# Fitting a minibinder to a mixed polar and nonpolar surface

The site on this DUF7674 domain-containing protein from Pseudomonadota poses a problem of mixed chemistry. Tryptophan rings and other nonpolar groups lie among threonine hydroxyls, exposed backbone and charged side chains. A binder has to cover the greasy patches while leaving each polar group either a partner or access to water.

Target sequence: METSCREFIDVLIQHSSRMRAVYHETVDYWSPDAPPATTLFAELGDKIAEDSGAEKNGINSEVFRLIEAAMTSGNDKLVTAVATGLIEAIAARISEDEQMRQRILPRLGEQSRKHLDAWLAG

Starting minibinder, 64 residues: MRRRERRREREEEIIEFFRKKLEKFVRLKKKGVELPEEYSIFIEEFPEDSPVKEELKEIVREIL

The two are predicted to dock like this:
């Protein structure tokens, strides 16, 4: 996994036990191989949507802050993994669930929301 | 064996995941939606001798 993506994951799982659980489940599923970064980020995004859609404040607000920080980082590999993996996974889930959409959209930062809106335009 | 079947299933999942994303990316680009061309970064996650990587490259040639 590219270094900036690994560093992002390390910080993310320090701030969220739910993200840490998904990380370990994904790594276990792929063992002894490493998961592709975009696939791991998609699993994280899927969990964020599921938990945030199911309950108010289900995912720690720091997770959303870290996602937006990554999107504004200027690091193409990190931005790609977050946008293409994590944010597009969120987009897929909210496209099928309006309540989930209403709970999640206000929590996304500006660059995260820009990519999500572009992906949903089709 | 179960390990080999699981690896094959994961490889098929990766290929289908990528195909669906690339098809949507192309569809959106044709509608004039501005999206970064970032699918090559996903492909570069795989070793040069990976059969999965070669299949992903073939999908790019087929769709683009």
């Amino acid at each position: 996994m590219e270094t900036s993506c690994r560093e992002f994951i390390d910080v993310l799982i320090q701030h969220s036990s739910r993200m840490r659980a998904v990380y370990h489940e994904t790594v276990d599923y792929w063992s002894p191989d490493a998961p592709p970064a975009t696939t791991l980020f998609a699993e994280l995004g899927d969990k964020i949507a599921e938990d945030s859609g199911a309950e108010k404040n289900g995912i720690n607000s720091e997770v959303f802050r870290l996602i937006e920080a990554a999107m504004t980082s200027g690091n193409d590999k990190l931005v790609t993994a977050v946008a293409t993996g994590l944010i597009e996974a969120i987009a897929a889930r909210i496209s099928e669930d309006e309540q989930m959409r209403q709970r999640i959209l206000p929590r996304l930062g500006e660059q995260s929301r820009k990519h999500l809106d572009a992906w949903l335009a089709g | 064996m179960r390990r080999r079947e699981r690896r094959r299933e994961r490889e098929e999942e990766i290929i289908e995941f990528f195909r669906k994303k690339l098809e949507k990316f192309v569809r959106l680009k044709k509608k004039g939606v501005e999206l970064p061309e970032e699918y090559s970064i996903f492909i570069e996650e795989f070793p040069e001798d990976s059969p999965v990587k070669e299949e992903l490259k073939e999908i790019v040639r087929e769709i683009l």

All structures here were predicted by computer, and all outcomes were calculated from their interfaces rather than measured. Each design was made from the best one so far, called the parent, and every replacement was in the binder.

## The central threonines and their flanks

The first design combined Ile14Leu, Val33Ile and Phe42Leu. In the binder's first helix, Ile14 lay against target Trp30 and Pro36. Val33, in the following loop, grazed target Ala118, and Phe42, in the second helix, rested on target Thr38. This form was predicted to grip the target more tightly and became the parent.

Leu14 kept the same partners, Ile33 settled against target Ala118, and Leu42 reached target Thr38, Thr80 and Thr84. Fuller nonpolar packing probably helped, though no single replacement could be credited.

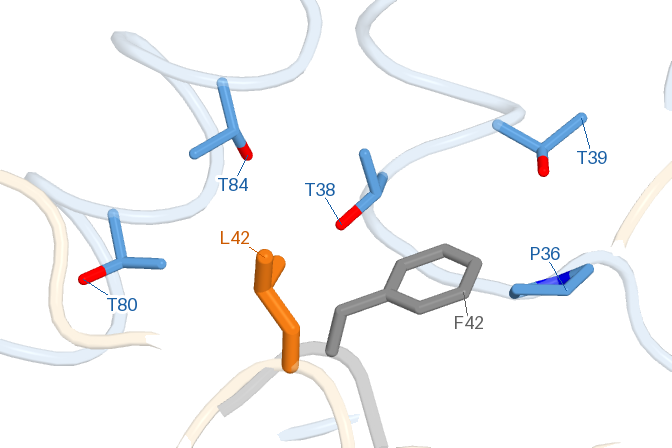
Phe42Leu near target Thr38, Thr80 and Thr84, with the old side chain gray, the new one orange and target residues blue. Here and below, any dashes link polar atoms that lie close in one sampled model; some don't hold up in repeat predictions, and the text doesn't count them.

Next came Leu14Ala, Phe25Val and Leu35Arg. Leu14 had covered target Trp30 and Pro36, while Phe25 in the first helix and Leu35 in the loop both touched target Trp119. In the model, the binder held the target about as firmly, and the parent was kept. Ala14 retained only target Trp30 and Val25 had no lasting contact, but Arg35 hydrogen-bonded to target His115, perhaps offsetting the lost packing.

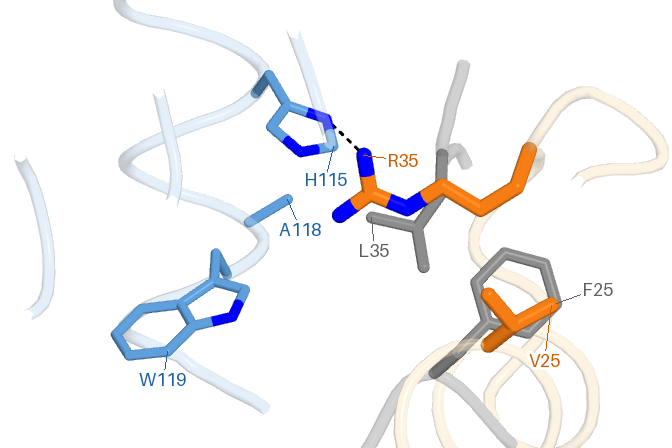
Leu35Arg and Phe25Val near target His115, Ala118 and Trp119.

Arg10Asn was paired with Leu35Phe. Arg10, in the first helix, had lain along target Tyr29 and Trp30, hydrogen-bonded to their backbone and formed a salt bridge with target Asp33. Leu35 had touched target Trp119. Following these replacements, the target was expected to be bound less well than by the parent.

Asn10 kept only the packing against target Trp30, whereas Phe35 spread over target His115, Ala118 and Trp119. That wider coverage may have failed to repay the loss of arginine's reach and charge.

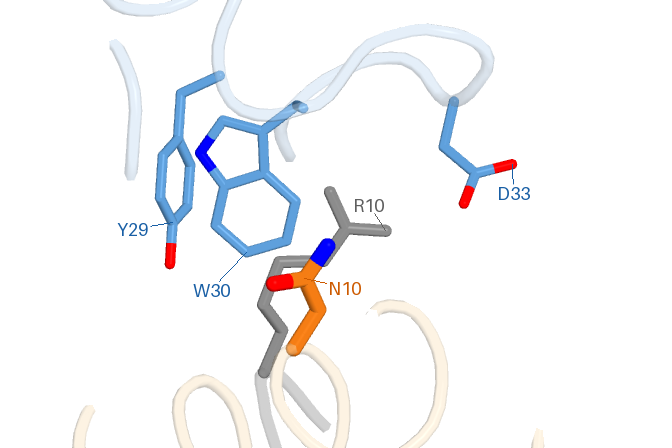
Arg10Asn near target Tyr29, Trp30 and Asp33.

Arg7Lys, Ile41Val and Leu42Lys altered both of these helices. Arg7 had paired with target Asp33, Ile41 had touched target Asp76, Lys77 and Thr80, and Leu42 had covered the central threonines. With these replacements, predicted binding weakened greatly, and the binder could not be placed reliably. Burying a lysine charge among the threonines was one plausible cause.

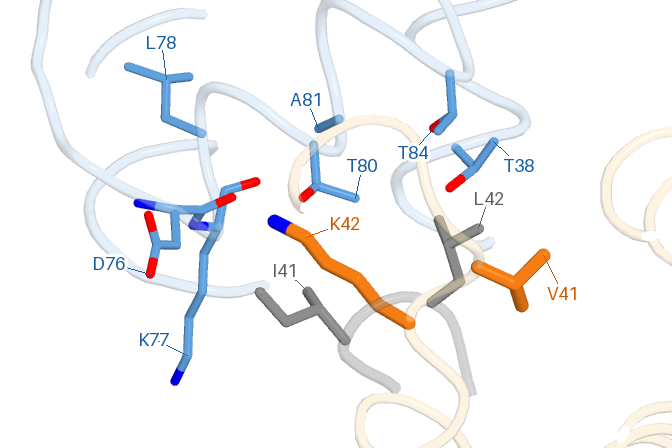
Ile41Val and Leu42Lys, overlaid on the parent's pose, near target Thr38, Lys77, Thr80 and Thr84.

## Acidic side chains and exposed backbone

Another design carried Arg10Ala, Lys21His and Glu38Ala. Arg10 had engaged target Tyr29, Trp30 and Asp33. Lys21, in the first helix, had bonded to the backbone of target Thr84 and paired with target Glu88. Glu38, in the second helix, had sat near target Asp76 and made a backbone hydrogen bond with target Thr80.

Against the target, this variant performed far worse than the parent in the calculation, with no trustworthy arrangement. Removing the positive partners of target Asp33 and Glu88 may explain this, since histidine is short and usually neutral.

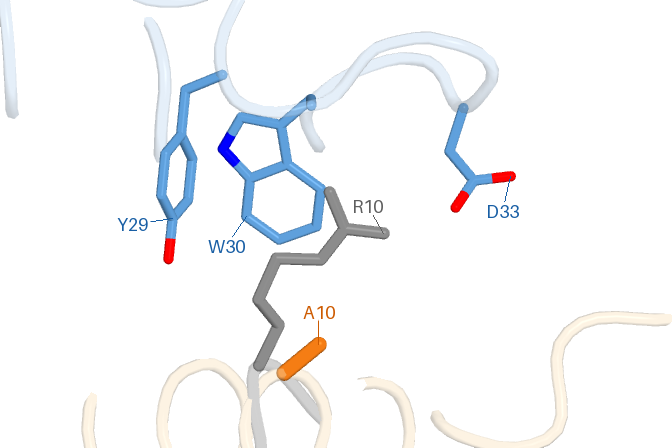
Arg10Ala, overlaid on the parent's pose, near target Tyr29, Trp30 and Asp33.

Lys24Ser and Glu45Arg followed. Lys24, in the first helix, had touched target Trp119 and Gly122 and bonded to the tryptophan's backbone. Glu45, in the second, had hydrogen-bonded to the backbone of target Ala37 and Thr38 and to the threonine's side chain. This form was predicted to grip far less tightly, and its position was uncertain. Arginine cannot accept hydrogen bonds as a carboxylate does, and serine lacks lysine's reach, so either could have been responsible.

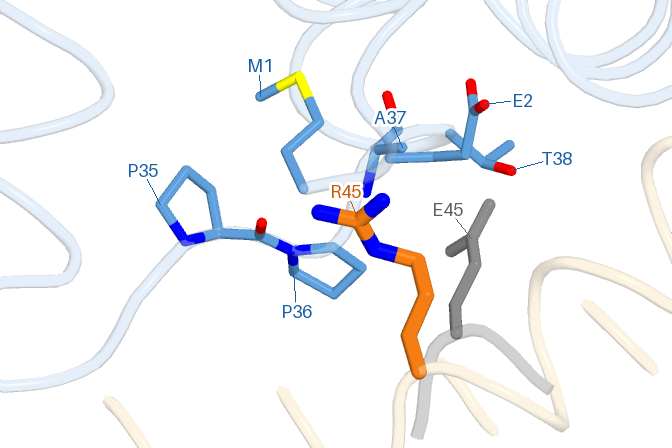
Glu45Arg, overlaid on the parent's pose, near target Pro36, Ala37 and Thr38.

Arg7Glu reversed the charge facing target Asp33, and Phe46Tyr added a hydroxyl to a loop residue resting on target Pro36. With both, the modelled binder held the target about as firmly, and the parent stayed. Glu7 now sat near a like charge, while Tyr46 preserved the proline contact. The salt bridge from binder position 7 therefore appeared dispensable.

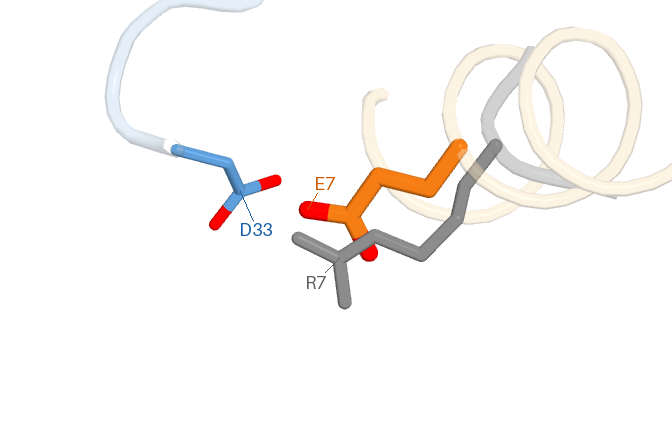
Arg7Glu near target Asp33.

Lys24Thr and Phe46Trp changed the residues that had met target Trp119 and Gly122, and target Pro36, respectively. Following this pair, the target was expected to be bound far worse than by the parent. No dependable complex emerged. Threonine may have been too short to reach the target backbone, or tryptophan too bulky beside the proline.

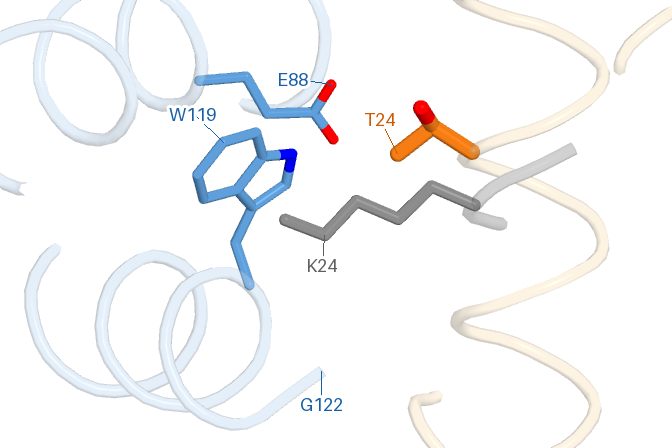
Lys24Thr near target Glu88, Trp119 and Gly122.

Lys21Leu came with the loop replacements Pro36Ser and Glu37Asp. Lys21 had linked target Thr84 and Glu88, the binder's Pro36 had touched target His115, and Glu37 had lain on target Thr80 and Thr84, near Glu88. Computed binding weakened sharply, leaving no credible placement. Leucine could not supply the salt bridge, and losing proline may also have loosened the loop.

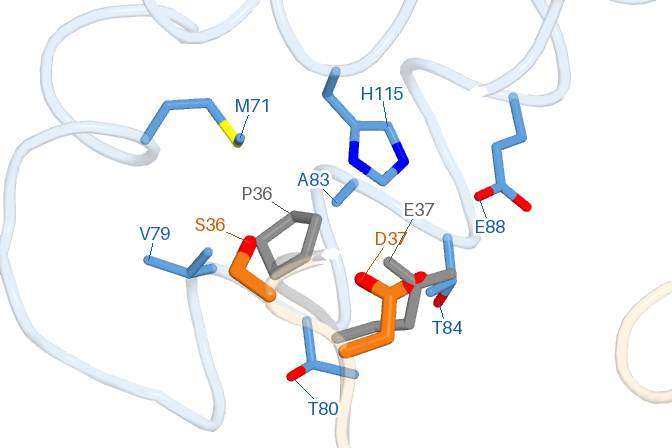
Glu37Asp and Pro36Ser near target Thr80, Thr84, Glu88 and His115.

## The faces of the binder's helices

Glu38Ala returned, this time with Leu42Phe. Glu38 had been close to the like charge of target Asp76, and Leu42 had covered target Thr38, Thr80 and Thr84. This variant was predicted to perform better against the target and became the new parent.

Ala38 only brushed target Thr80 and Thr84, while Phe42 lay on target Thr38 and Thr84. The binder's loop also gained contacts with target Ala118 and Ala121. Relief of charge repulsion was a reasonable explanation, though it was not tested alone. The result suggested that the earlier loss involving Glu38Ala owed more to its companion replacements.

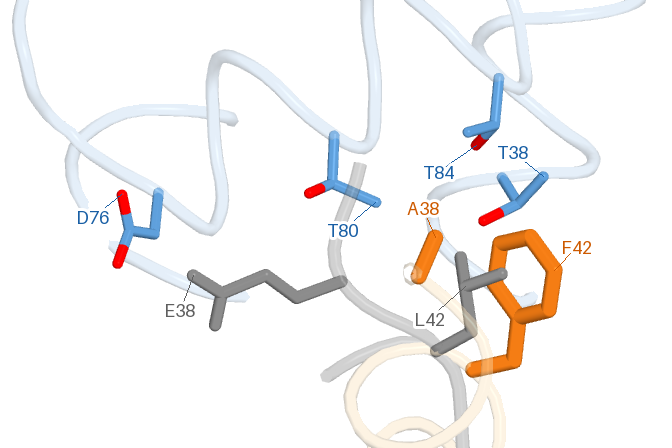
Leu42Phe and Glu38Ala near target Thr38, Asp76, Thr80 and Thr84.

Leu14Lys, Phe17Ile and Phe25Leu all fell in the first helix. Leu14 had touched target Trp30 and Pro36, Phe17 had covered target Thr38, Thr39 and Ala42, and Phe25 had grazed target Trp119. This form gripped far less tightly in the prediction.

The binder shifted. Lys14 kept its predecessor's partners, but Ile17 moved to target Trp30 and Leu25 to target Thr84, and binder Arg10 lost its salt bridge. A charge on a nonpolar patch, together with smaller side chains nearby, may have unseated the helix.

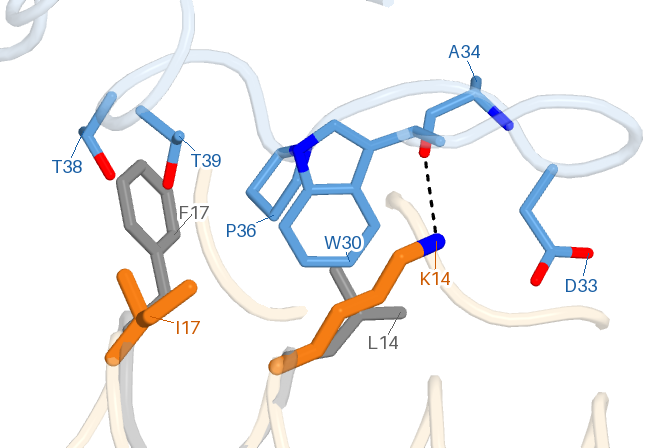
Leu14Lys and Phe17Ile near target Trp30, Pro36 and Thr38, with the parent overlaid on the new pose.

Arg10Tyr, Lys21Met and Leu28Arg changed the same helix. Arg10 and Lys21 had paired with target Asp33 and Glu88, and Leu28 had rested on target Trp119 and Gly122. The binder was predicted to hold the target far less firmly, with no reliable docking geometry. As before, giving up both salt bridges was a likely cost, possibly compounded by the new charge at binder position 28.

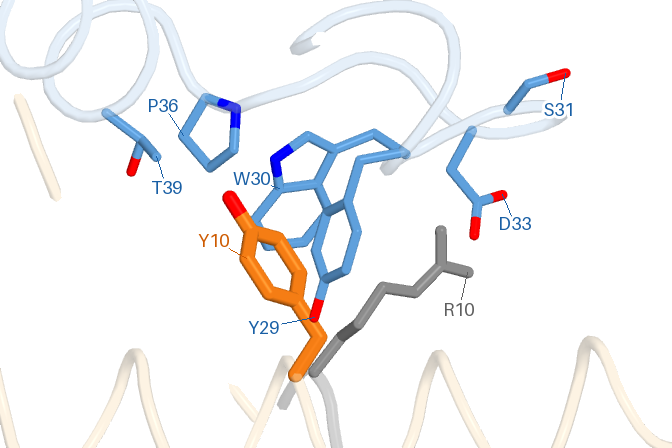
Arg10Tyr, overlaid on the parent's pose, near target Tyr29, Trp30 and Asp33.

## The rim and the connecting loop

Glu13Asp, Glu34Val and Glu44Arg replaced glutamates in the first helix, loop and second helix. Glu13 had hydrogen-bonded to target Tyr29, Glu34 had skimmed target Ala118, and Glu44 had paired with target Lys77. Afterwards, the target was expected to be bound less well than by the parent. Asp13 scarcely reached the tyrosine, and Val34 and Arg44 found no stable partners. The lost polar interactions probably accounted for the decline.

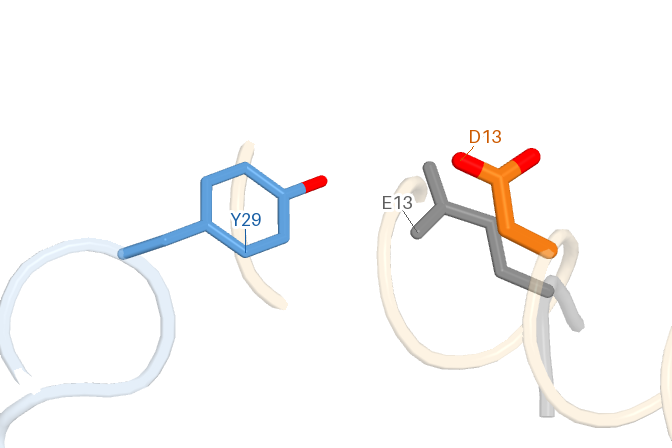
Glu13Asp near target Tyr29.

Leu35Phe, Ile41Asn and Phe42Leu were tried together. Leu35 had touched target Ala118 and Trp119, Ile41 target Asp76 and Thr80, and Phe42 target Thr38 and Thr84. With these replacements, modelled binding weakened.

Asn41 hydrogen-bonded to target Asp76, Lys77 and Thr80, and Leu42 met target Thr38 and Thr80. Phe35 lay on target His115, while binder Ile33 and Pro36 lost packing. New hydrogen bonds must repay the cost of shedding water, so they may have offered little to balance the disturbed loop.

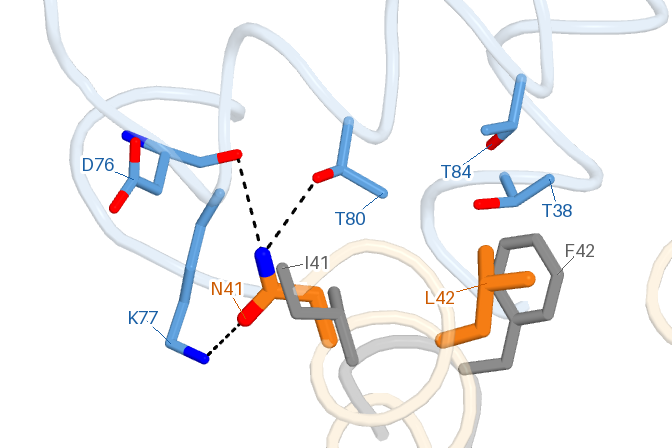
Ile41Asn and Phe42Leu near target Thr38, Asp76, Lys77 and Thr80.

The next design held Lys21Arg, Leu35Thr and Glu45Tyr. Lys21 had engaged target Thr38, Thr84 and Glu88, Leu35 had touched target Ala118 and Trp119, and Glu45 had bonded to target Ala37 and Thr38. The variant's computed performance fell far below the parent's, and its placement was unresolved. Losing the carboxylate was again a suspect, so whether arginine could serve at binder position 21 remained open.

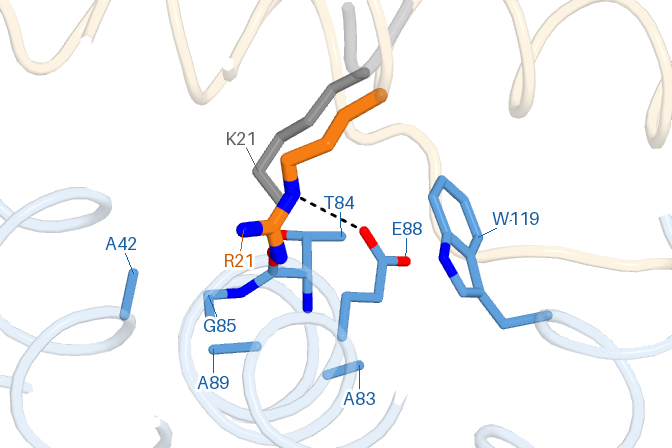
Lys21Arg near target Thr84, Glu88 and Trp119.

Leu28Phe, Leu35Asp and Pro36Val faced the target's C-terminal end. Leu28 had touched target Trp119 and Gly122, Leu35 target Ala118 and Trp119, and binder Pro36 target His115. This form was predicted to grip much less tightly. None of the new residues kept a steady contact, and the binder shifted, breaking the hydrogen bonds from its Arg10 to the target backbone. Adding a charge while reshaping this nonpolar cluster probably dislodged it.

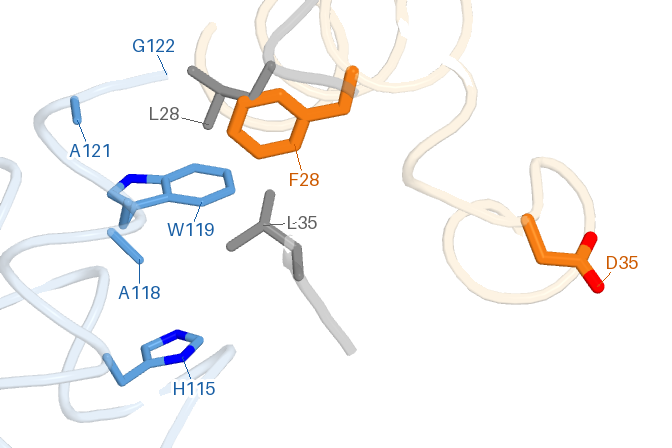
Leu28Phe and Leu35Asp near target His115, Ala118, Trp119 and Gly122.

## Around target Trp119 and beyond the contact surface

Glu9Val, Lys24Arg and Phe42Leu came next. Glu9, in the first helix, had no regular partner, Lys24 had lain on target Trp119 and bonded to its backbone, and Phe42 had touched target Thr38 and Thr84. With these replacements, the modelled binder held the target more firmly and became the parent.

Arg24 preserved lysine's interactions, Val9 stayed off the target, and Leu42 only brushed the central threonines. Binder Phe18 gained packing on target Pro36, as did Lys21 and Phe25 on target Thr84, although binder Arg10 and Glu13 lost hydrogen bonds. The first helix may have seated better, but the contacts did not identify which replacement helped.

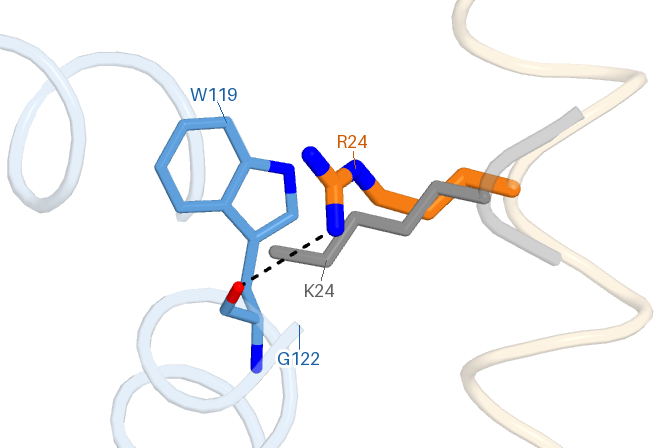
Lys24Arg near target Trp119 and Gly122, with the earlier binder overlaid on the new pose.

Arg3Glu, early in the first helix, and Asp49Glu, in the loop after the second, changed residues without lasting target contacts. Following them, the target was expected to be bound far worse than by the parent. Glu3 approached target Asp33, while Glu49 remained unengaged. Repulsion may have contributed, but a similar pairing had been tolerated at binder position 7, so the size of the loss was unexplained.

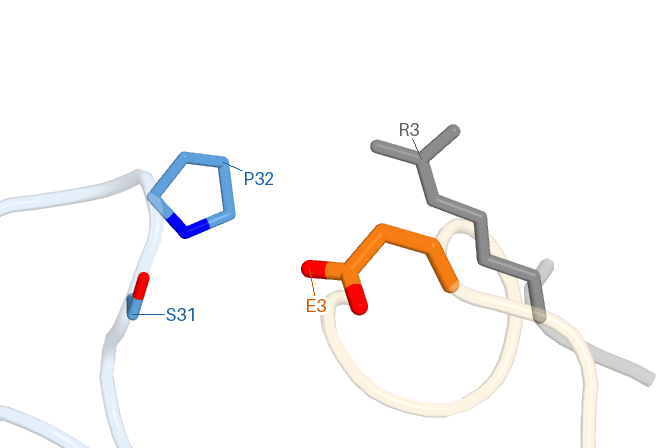
Arg3Glu near target Ser31 and Pro32.

Ser40Glu and Leu56Ala, in the second and third helices, also replaced residues with no steady hold on the target. With this pair, predicted binding weakened greatly. Neither new residue engaged the target, but binder Phe18 and Phe25 lost packing against it. Direct contacts did not explain this, and a change in the binder's own fold was one possibility.

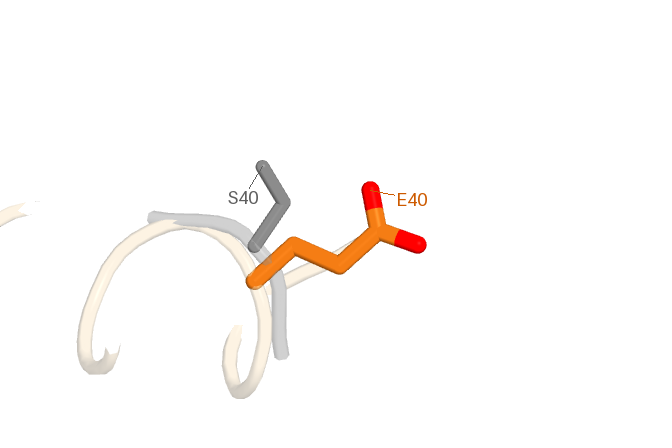
Ser40Glu, with no target residue close enough to be drawn.

## The interface as a whole

The best design was the one produced by Glu9Val, Lys24Arg and Phe42Leu. Relative to the start it carried Glu9Val, Ile14Leu, Lys24Arg, Val33Ile, Glu38Ala and Phe42Leu. Its predicted binding was far better than the starting binder's, and its interface was modelled with confidence.

Final sequence: MRRRERRRVREEELIEFFRKKLERFVRLKKKGIELPEAYSILIEEFPEDSPVKEELKEIVREIL

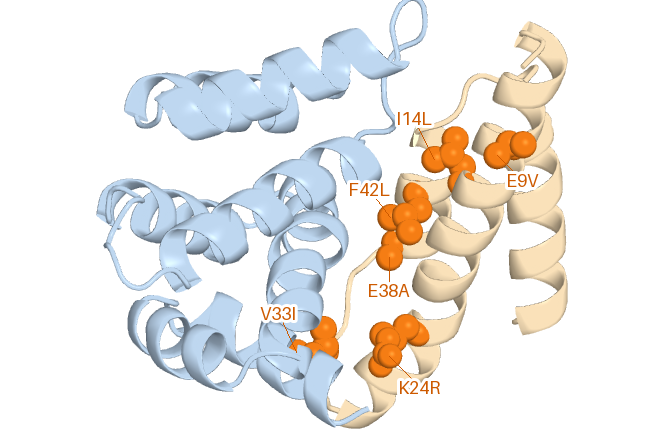
The whole final complex, with the target pale blue, the binder pale orange and side chains that differ from the start shown as orange spheres.

Because replacements always came in groups, the preferences at single positions are inferences. The predictions favored long polar side chains matched to the target's acids and backbone: binder Arg10 for target Asp33, Lys21 for target Thr84 and Glu88, arginine or lysine at 24 for target Trp119, and Glu45 for target Ala37 and Thr38.

Between these anchors, they favored nonpolar packing. Binder Leu14, Phe17, Phe18 and Phe46 covered the region of target Trp30, Pro36 and Thr38. Binder Leu28 and Ile33 covered the target's C-terminal helix, and Ile41 lay against target Thr80. Leucine and phenylalanine both served at binder position 42, and a small, neutral residue suited position 38. Binder positions 7 and 25 showed some latitude, as did alanine at 14 and tyrosine at 46.

The predictions argued against removing the polar anchors, putting lysine at binder position 14 or 42, or trading loop packing for extra hydrogen bonds. They also favored caution away from the interface, where replacements could carry a large predicted cost without touching the target.